# Fitting a minibinder to NlpI

The surface our binder covers on lipoprotein NlpI, from Marine Group I, has three parts: an acidic helix carrying a tryptophan, a central turn flanked by aspartates, and a greasy patch near the C-terminus. The target sequence used here may be just one domain of the protein.

Target: MSIDKGKSEGGEHDYSNDDELWALVDGFDDLPEDTSFEMAINYYDNALKIKPDHPVLLYRKGGFLCDADNYEEAIKIMDKILEIDSRYVDALFLKSKILSVIGKTEESKECKDRAEKMKEVLFCNQ

Starting binder: MSEEEEEKIVEGLEKELESIKKILEENGIKGLLAMPLYNFLDSAHRLKYRAKKAYREVDDEELRERLEKIIEDLEEIIEEVEKVR

Predicted structure:
Amino acid sequence: MSIDKGKSEGGEHDYSNDDELWALVDGFDDLPEDTSFEMAINYYDNALKIKPDHPVLLYRKGGFLCDADNYEEAIKIMDKILEIDSRYVDALFLKSKILSVIGKTEESKECKDRAEKMKEVLFCNQ
Amino acid sequence: MSEEEEEKIVEGLEKELESIKKILEENGIKGLLAMPLYNFLDSAHRLKYRAKKAYREVDDEELRERLEKIIEDLEEIIEEVEKVR
């Protein structure tokens, strides 16, 4: 086993070497289809104890909350993701979708426009 | 794990890789503008993890070579796209 000390740790997430993260993600997909909402949320809360405030886990929890029609909590999670990483464009798109579903059409459009603009900025800075 | 089960696992991973490649081939980088960017990158990283896990569990040389190809292709895709995140 070698330890790679030559890499900067402050520049980007190392998703390729985060086997623990992807094992947690896969573990949710293995839950029985009849898993209760409370048990499914508990799964994500336990995963977040292992990896606190991890954007991937937060995003997946928010998506699950959205699929379960728990829109206000899903929006809170999307906002938390954006506080951690303001360039997390997928959180903006999901928030826009939720806002549209609950009838807040103007806020949805503003959020979607922000997401589209952010996506253009990200691809221009390649 | 049986040889048939190992083959199905590898075939499944190859089909997922083909889906990822098709998105990029049909639209280039602009294809990512039409889909959730972070979800695409996370799917590529997750698929790489699953291919690495399968590589450790499979003994068949042909299947291991196919898994190595999957991993190599994903490393190339990830390197090219990850700069956006």
């Amino acid at each position: 086993m070698s330890i790679d000390k030559g890499k900067s740790e402050g520049g980007e997430h190392d998703y390729s070497n985060d086997d623990e993260l992807w094992a947690l993600v896969d573990g949710f997909d293995d839950l029985p289809e009849d898993t209760s909402f409370e048990m499914a949320i508990n799964y994500y809360d336990n995963a977040l104890k292992i990896k606190p405030d991890h954007p991937v886990l937060l995003y997946r929890k928010g998506g699950f909350l959205c699929d379960a029609d728990n829109y206000e909590e899903a929006i809170k999670i999307m906002d938390k993701i954006l506080e951690i990483d303001s360039r997390y464009v997928d959180a903006l798109f999901l928030k826009s979708k939720i806002l549209s579903v609950i009838g807040k059409t103007e806020e949805s459009k503003e959020c979607k426009d922000r997401a589209e603009k952010m996506k253009e900025v990200l691809f221009c800075n390649q | 794990m049986s040889e048939e089960e190992e083959e199905k696992i590898v075939e499944g991973l190859e089909k997922e890789l083909e889906s990822i490649k098709k998105i990029l081939e049909e639209n280039g980088i602009k294809g990512l503008l039409a889909m959730p960017l972070y979800n695409f990158l996370d799917s590529a990283h997750r698929l790489k993890y699953r291919a690495k896990k399968a590589y450790r569990e499979v003994d068949d040389e042909e299947l291991r070579e196919r898994l190595e190809k999957i991993i190599e292709d994903l490393e190339e895709i990830i390197e090219e796209v990850e700069k956006v995140r």

All structures and effects on binding are computed, and none has been tested experimentally. Each mutant changes the current lead, initially the starting binder, and is compared with it.

## The binder's tail and the acidic helix

Is L32E/E82L/R85E likely to hurt the interaction? Binder Leu32 packs on target Phe123 and makes a backbone hydrogen bond to target Lys119. Binder Arg85 rests on target Tyr15, which Glu82 only grazes.

Prediction: Yes, it likely hurts. The model cannot place this mutant reliably, perhaps because a charge suits the phenylalanine ring poorly.

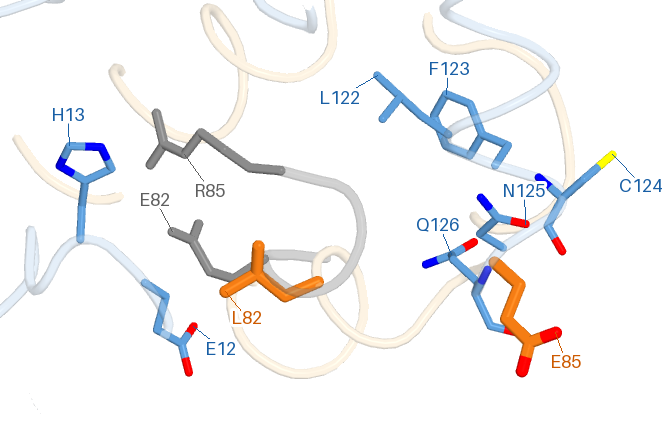
E82L/R85E near target His13, Leu122 and Phe123, with old side chains gray, new ones orange and target residues blue. Only one of the repeated predictions is pictured each time, with dashes for its possible hydrogen bonds; only those that persist from model to model count as bonds in the text.

Does M35K/K52M/E82Q/R85V push affinity up or down? Besides the tail's contacts with target Tyr15, this involves binder Met35's backbone bond to target Lys119 and Lys52's salt bridge to target Asp19.

Prediction: Down, sharply, with no dependable pose. Methionine cannot form that salt bridge, which may contribute.

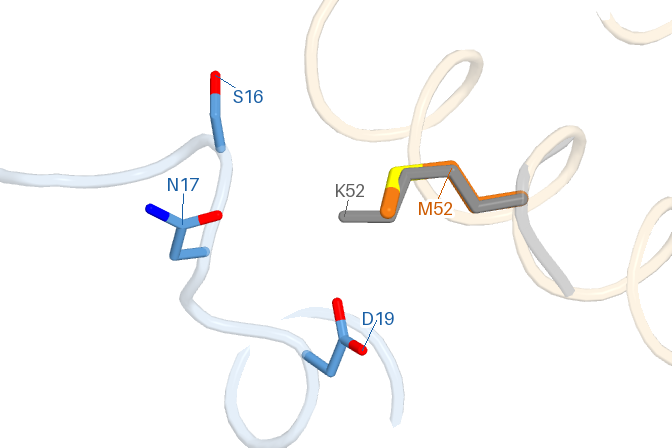
K52M beside target Ser16, Asn17 and Asp19.

If we make L33Y/A34N/H45S/R46K, do we lose affinity? Binder Leu33 packs on target Lys119 and Phe123, and Ala34 brushes that lysine. His45 touches target Tyr15 and Trp22 and hydrogen-bonds to Ser16. Arg46 lies on target Trp22 and Val25, pairing with Asp26 and Asp29 but sitting near Arg60.

Prediction: No, we gain a great deal, and this becomes the current lead. Binder Tyr33 and Asn34 keep their predecessors' contacts, while Ser45 packs on target Ser16 and Trp22 without the hydrogen bonds. Lys46 keeps both salt bridges and no longer crowds target Arg60. Less repulsion is a plausible benefit, though no change is tested alone.

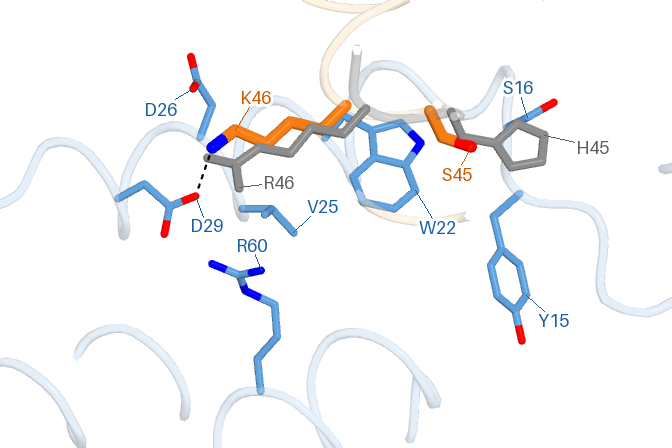
R46K/H45S among target Ser16, Trp22, Asp26, Asp29 and Arg60.

## Around the tryptophan and the phenylalanine

Would D42S/I78M/E82R weaken the interaction? Binder Asp42 packs on target Trp22 and Val56, Ile78 meets target Ser16, and Glu82 sits against the like-charged target Asp14.

Prediction: Yes, severely, and the pose becomes uncertain. Arginine should complement the target's aspartate, so any benefit there is apparently outweighed.

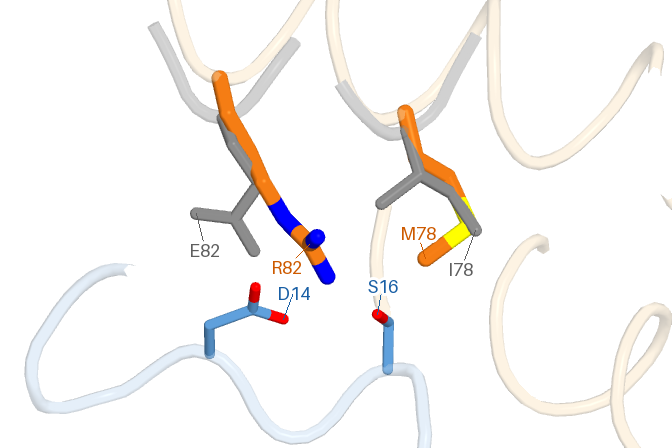
E82R/I78M beside target Asp14 and Ser16.

Which way does L32F/Y38S/N39L/V84T move affinity? Binder Leu32 and Val84 share target Phe123, with Val84 also touching Leu122. Tyr38 lies along target Arg87 through Asp90 and hydrogen-bonds to Asp85 and the Arg87 backbone. The backbones of Tyr38 and Asn39 both bond to target Asp90.

Prediction: Far down, with no convincing placement. Serine is probably too small to replace the tyrosine's broad contact.

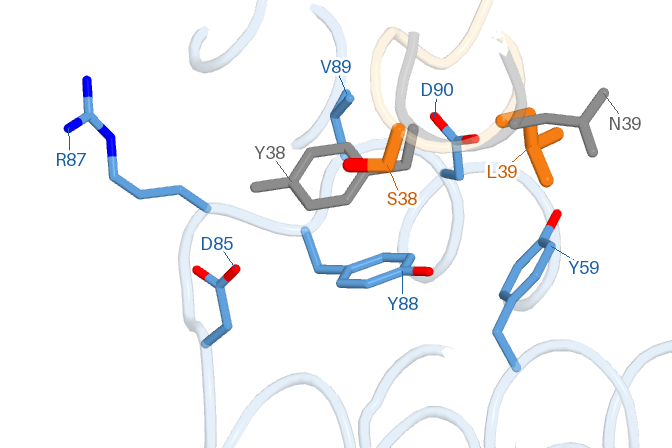
Y38S/N39L near target Tyr59, Asp85 and Arg87 through Asp90.

Do we give up affinity with L32M/D42E/V84I? These conservative changes affect binder Leu32 and Val84 on the target's Phe123 patch, and Asp42 on target Trp22 and Val56.

Prediction: Yes, affinity falls. Binder Met32 still meets target Phe123, Ile84 trades target Leu122 for Gln126, and Glu42 adds a salt bridge to target Arg60. However, Ser45 leaves target Ser16 and Trp22 for Asp14, and Lys46 stops packing on target Asp26. The disturbed packing may cost more than the new salt bridge earns.

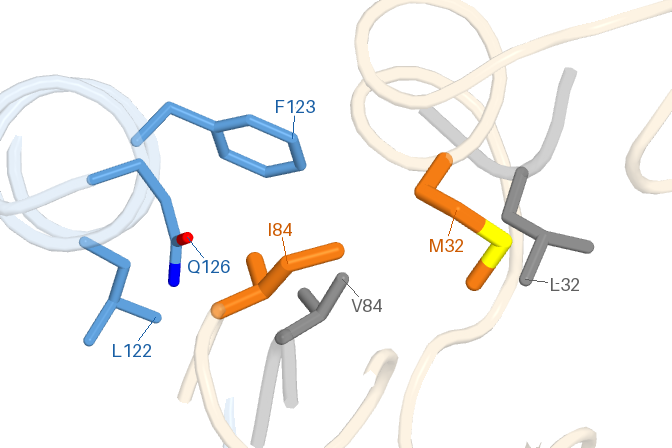
V84I/L32M around target Leu122, Phe123 and Gln126.

Is L32Y/Y38M/S45K/V84I likely to do harm? Binder Leu32 and Val84 cover target Phe123, Tyr38 grips the central turn, and Ser45 nestles against target Ser16 and Trp22.

Prediction: Yes, a lot, and no reliable pose emerges. Methionine lacks the tyrosine's ring and hydroxyl, and lysine may crowd the serine's spot.

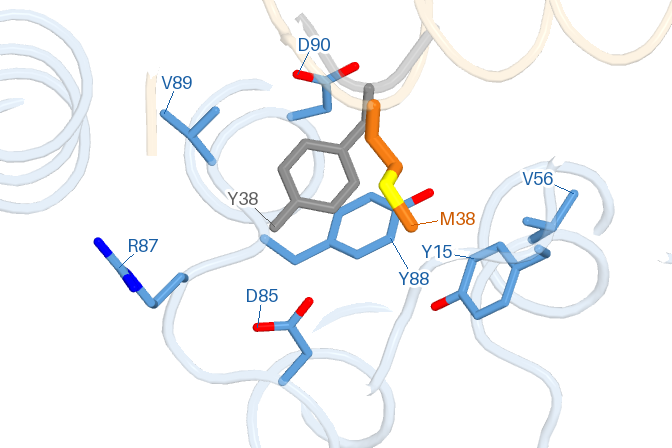
Y38M beside target Asp85 and Arg87 through Asp90.

Does I29T/L32I/R50V/K83F raise or lower affinity? Binder Ile29 and Leu32 touch target Phe123, Arg50 rests on target Asp26, and Lys83 skims target Gln126.

Prediction: It lowers it greatly, leaving the pose unresolved. Thinner cover for the phenylalanine and a lost positive charge near the aspartate are both possible causes.

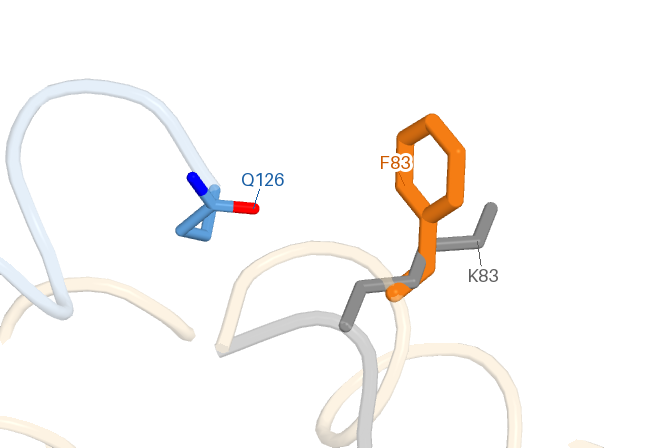
K83F next to target Gln126.

## The central turn and its neighbors

If we make P36L/L37I/D42E/V84A, does affinity suffer? Binder Pro36 grazes target Asp90, while Leu37 bonds to it through the backbone and shares target Phe123 with Val84. Asp42 sits on target Trp22 and Val56.

Prediction: Yes, badly, with no trustworthy pose. Alanine offers less hydrophobic surface, and losing the proline may loosen the loop entering the binder's third helix.

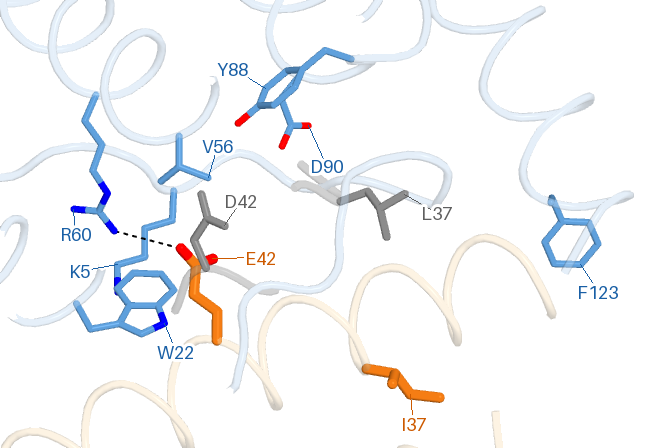
D42E/L37I near target Trp22, Arg60, Asp90 and Phe123.

Could L32Y/P36Y/E82K/R85I hurt the interaction? Binder Leu32 touches target Phe123, Pro36 brushes target Asp90, Glu82 abuts target Asp14, and Arg85 hydrogen-bonds to the backbone of target His13.

Prediction: Yes, heavily, and the binder's position is unclear. Two new tyrosines may be hard to accommodate, and isoleucine has no side-chain hydrogen bond to offer.

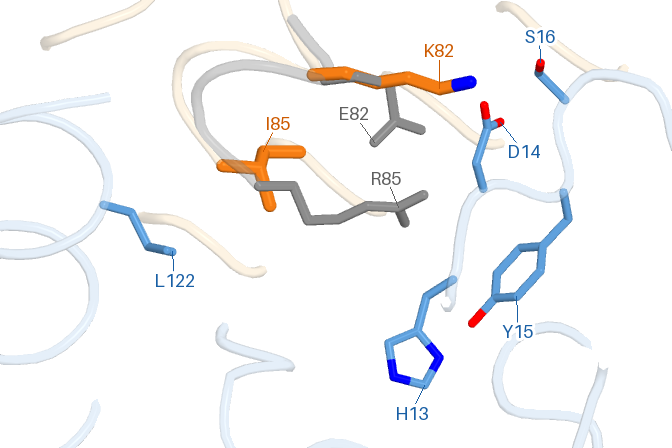
R85I/E82K near target His13, Asp14 and Tyr15.

Does N39E/R50K/R64K send affinity up or down? Binder Asn39 makes a backbone bond to target Asp90, Arg50 packs on target Asp26, and Arg64 has no lasting target contact.

Prediction: Up, making this the current lead. Binder Glu39 keeps the backbone bond and now packs on and hydrogen-bonds to target Tyr59. Lys50 stays on target Asp26, Lys64 remains clear of the target, and Tyr38 adds packing on target Asp85. Reaching Tyr59 may outweigh Glu39's like charge near target Asp90 and the loss of Lys46's salt bridge to target Asp26, though the three changes are not separated.

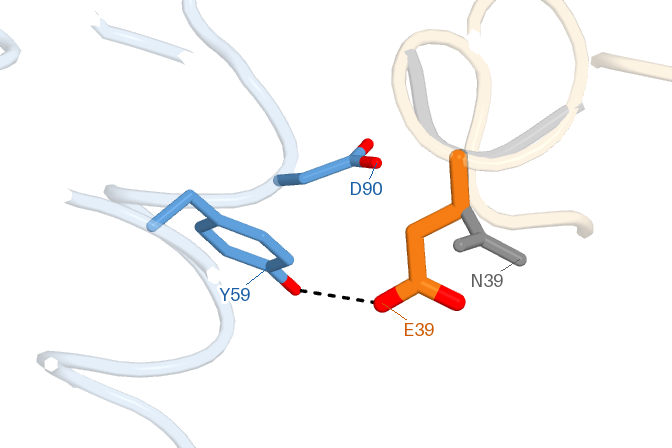
N39E beside target Tyr59 and Asp90.

## Along the binder's third helix

Will N34Q/D42S/K50A/R85E cost us affinity? Binder Asn34 lightly touches target Lys119, Asp42 meets target Trp22 and Val56, Lys50 rests on target Asp26, and Arg85 holds target His13.

Prediction: Yes, a great deal, with no settled pose. Removing two positive charges probably suits this acidic surface poorly.

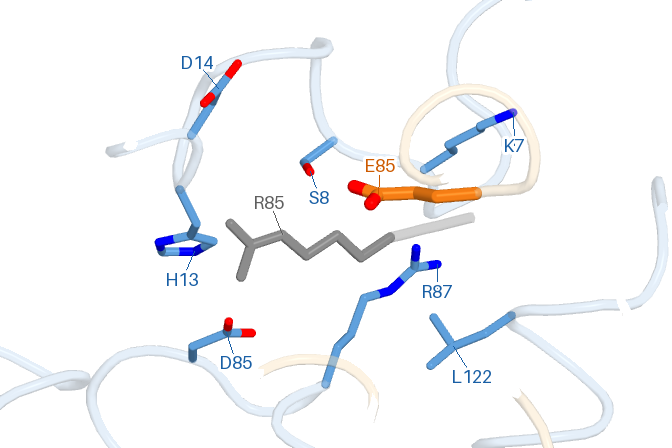
R85E near target His13, Asp14 and Arg87.

Is Y33E/P36M/S45H/K46R likely to damage the interaction? Binder Tyr33 covers target Lys119 and Phe123, and Pro36 skims target Asp90. Ser45 and Lys46 share target Trp22, with Lys46 also pairing with Asp29.

Prediction: Yes, greatly, and the pose is unreliable. Two changes restore starting residues, possibly undoing an earlier gain, while glutamate is a poor substitute for a ring against phenylalanine.

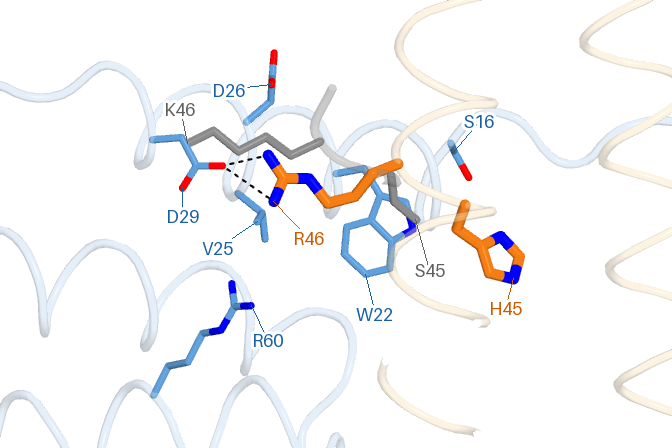
K46R/S45H among target Ser16, Trp22, Asp26, Asp29 and Arg60.

Where does Y38I/D42M/E82Y/V84F take affinity? Binder Tyr38 spans the central turn, Asp42 touches target Trp22 and Val56, and Glu82 abuts target Asp14. Val84 meets target Leu122, Phe123 and Gln126.

Prediction: Far down, and the binder docks differently. Its Ile38 and Met42 land on target Tyr43 and Asn46, Tyr82 lies on target Asp30 through Pro32, and Phe84 has no stable partner. Swapping polar groups for greasy ones may remove what specified the original site.

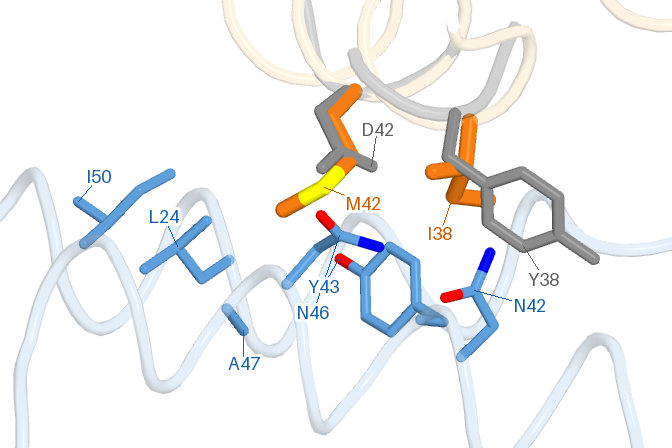
Y38I/D42M near target Tyr43, Asn46 and Ala47.

If we make E39M/D42Y/Y49K/E82N, do we lose affinity? Binder Glu39 bonds to target Tyr59, Asp42 touches target Trp22 and Val56, and Glu82 meets target Asp14. Tyr49 lies across target Asp19, Trp22, Ala23 and Asp26.

Prediction: Yes, affinity falls steeply, with no credible pose. Lysine matches the acidic helix in charge but probably cannot replace a flat ring.

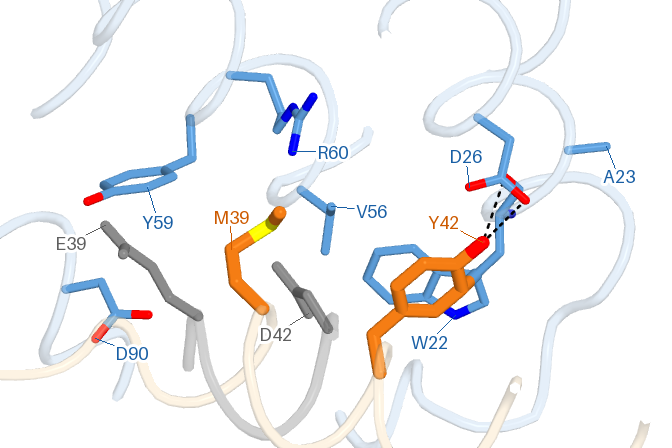
D42Y/E39M near target Trp22, Val56, Tyr59 and Arg60.

Would Y38F/E39F/V84N/R85K hurt? Binder Tyr38, Glu39 and Arg85 hydrogen-bond to target Asp85, Tyr59 and His13, respectively, and Val84 packs on the target's Phe123 patch.

Prediction: Yes, markedly, and the model finds no firm placement. Neither phenylalanine can make side-chain hydrogen bonds, and asparagine puts a polar group on a greasy patch, so both areas may suffer.

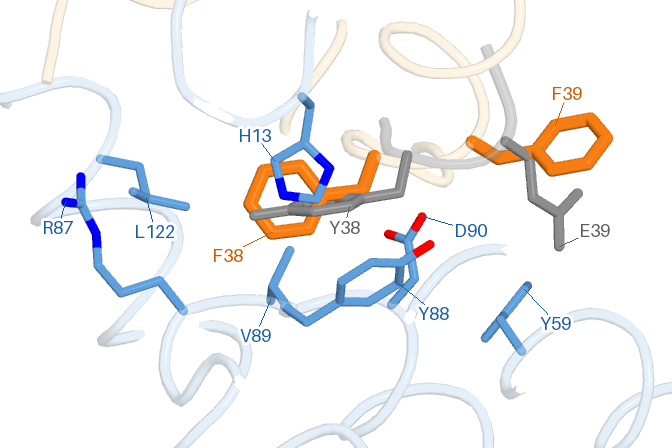
Y38F/E39F near target Tyr59 and Arg87 through Asp90.

Does L32Y/D42L/S45Q/Y49M strengthen or weaken binding? Binder Leu32 touches target Phe123, while Asp42, Ser45 and Tyr49 all pack on target Trp22.

Prediction: It weakens it greatly, leaving the pose in doubt. Reshaping three of the tryptophan's neighbors at once likely spoils their fit.

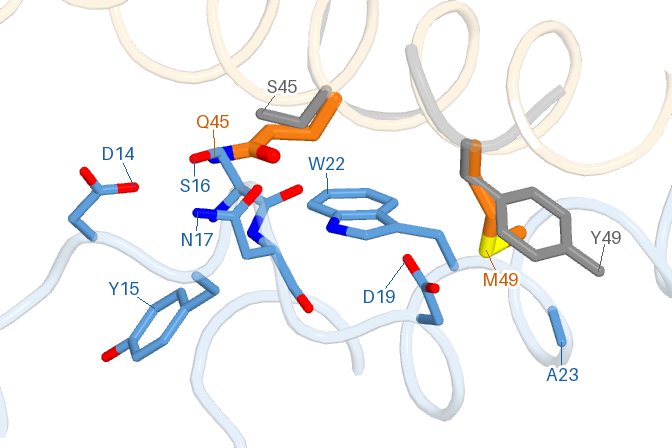
Y49M/S45Q around target Ser16, Asp19, Trp22 and Ala23.

Do we sacrifice affinity with K30F/E39H/D42N? Binder Lys30 rests on target Gln126, Glu39 bonds to target Tyr59, and Asp42 packs on target Trp22 and Val56.

Prediction: Yes, a large amount, with no dependable pose. Asparagine is about the size of aspartate, so charge may matter there, but the other two changes could equally be responsible.

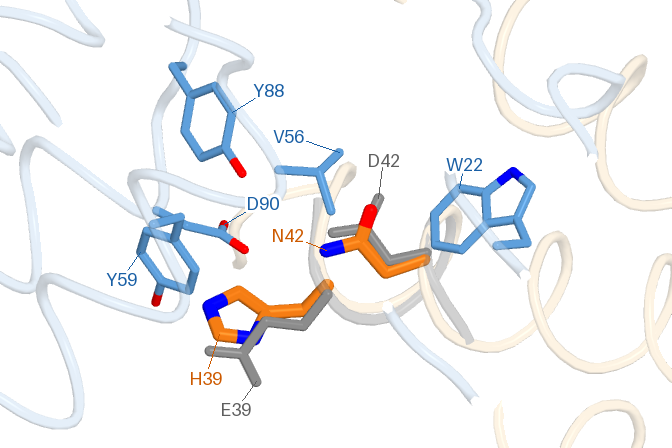
D42N/E39H near target Trp22, Val56, Tyr59 and Asp90.

## The whole interface

The best design carries L33Y/A34N/H45S/R46K plus N39E/R50K/R64K. Its interface is modeled with confidence, and it is predicted to bind far better than the starting binder.

Best design: MSEEEEEKIVEGLEKELESIKKILEENGIKGLYNMPLYEFLDSASKLKYKAKKAYREVDDEELKERLEKIIEDLEEIIEEVEKVR

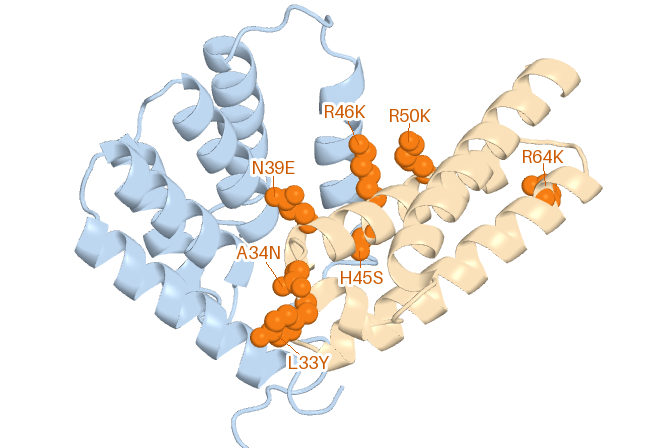
The final complex, with the target pale blue, the binder pale orange and side chains that differ from the start as orange spheres.

Because every mutant combines changes, the preferences at single positions are inferences. At the central turn, the predictions favor binder Tyr38, with its ring and hydroxyl, and Glu39 reaching target Tyr59. The backbone of binder residues 37 to 39 should stay aimed at target Asp90.

Around target Trp22, they favor a short acid at binder position 42, a small serine at 45, lysine at 46 and tyrosine at 49. Binder Lys46, Lys50 and Lys52 supply positive charge to target Asp29, Asp26 and Asp19. On target Phe123, they favor the hydrophobic cluster of binder Leu32, Tyr33, Leu37 and Val84, with Arg85 holding target His13 nearby.

The predictions argue against replacing binder Leu32, Tyr38, Asp42 or Val84, since every mutant that does so fares worse, even with similar side chains. They also discourage stripping positive charge from the face that meets the acidic helix, or chasing one charge pair at the expense of the surrounding fit.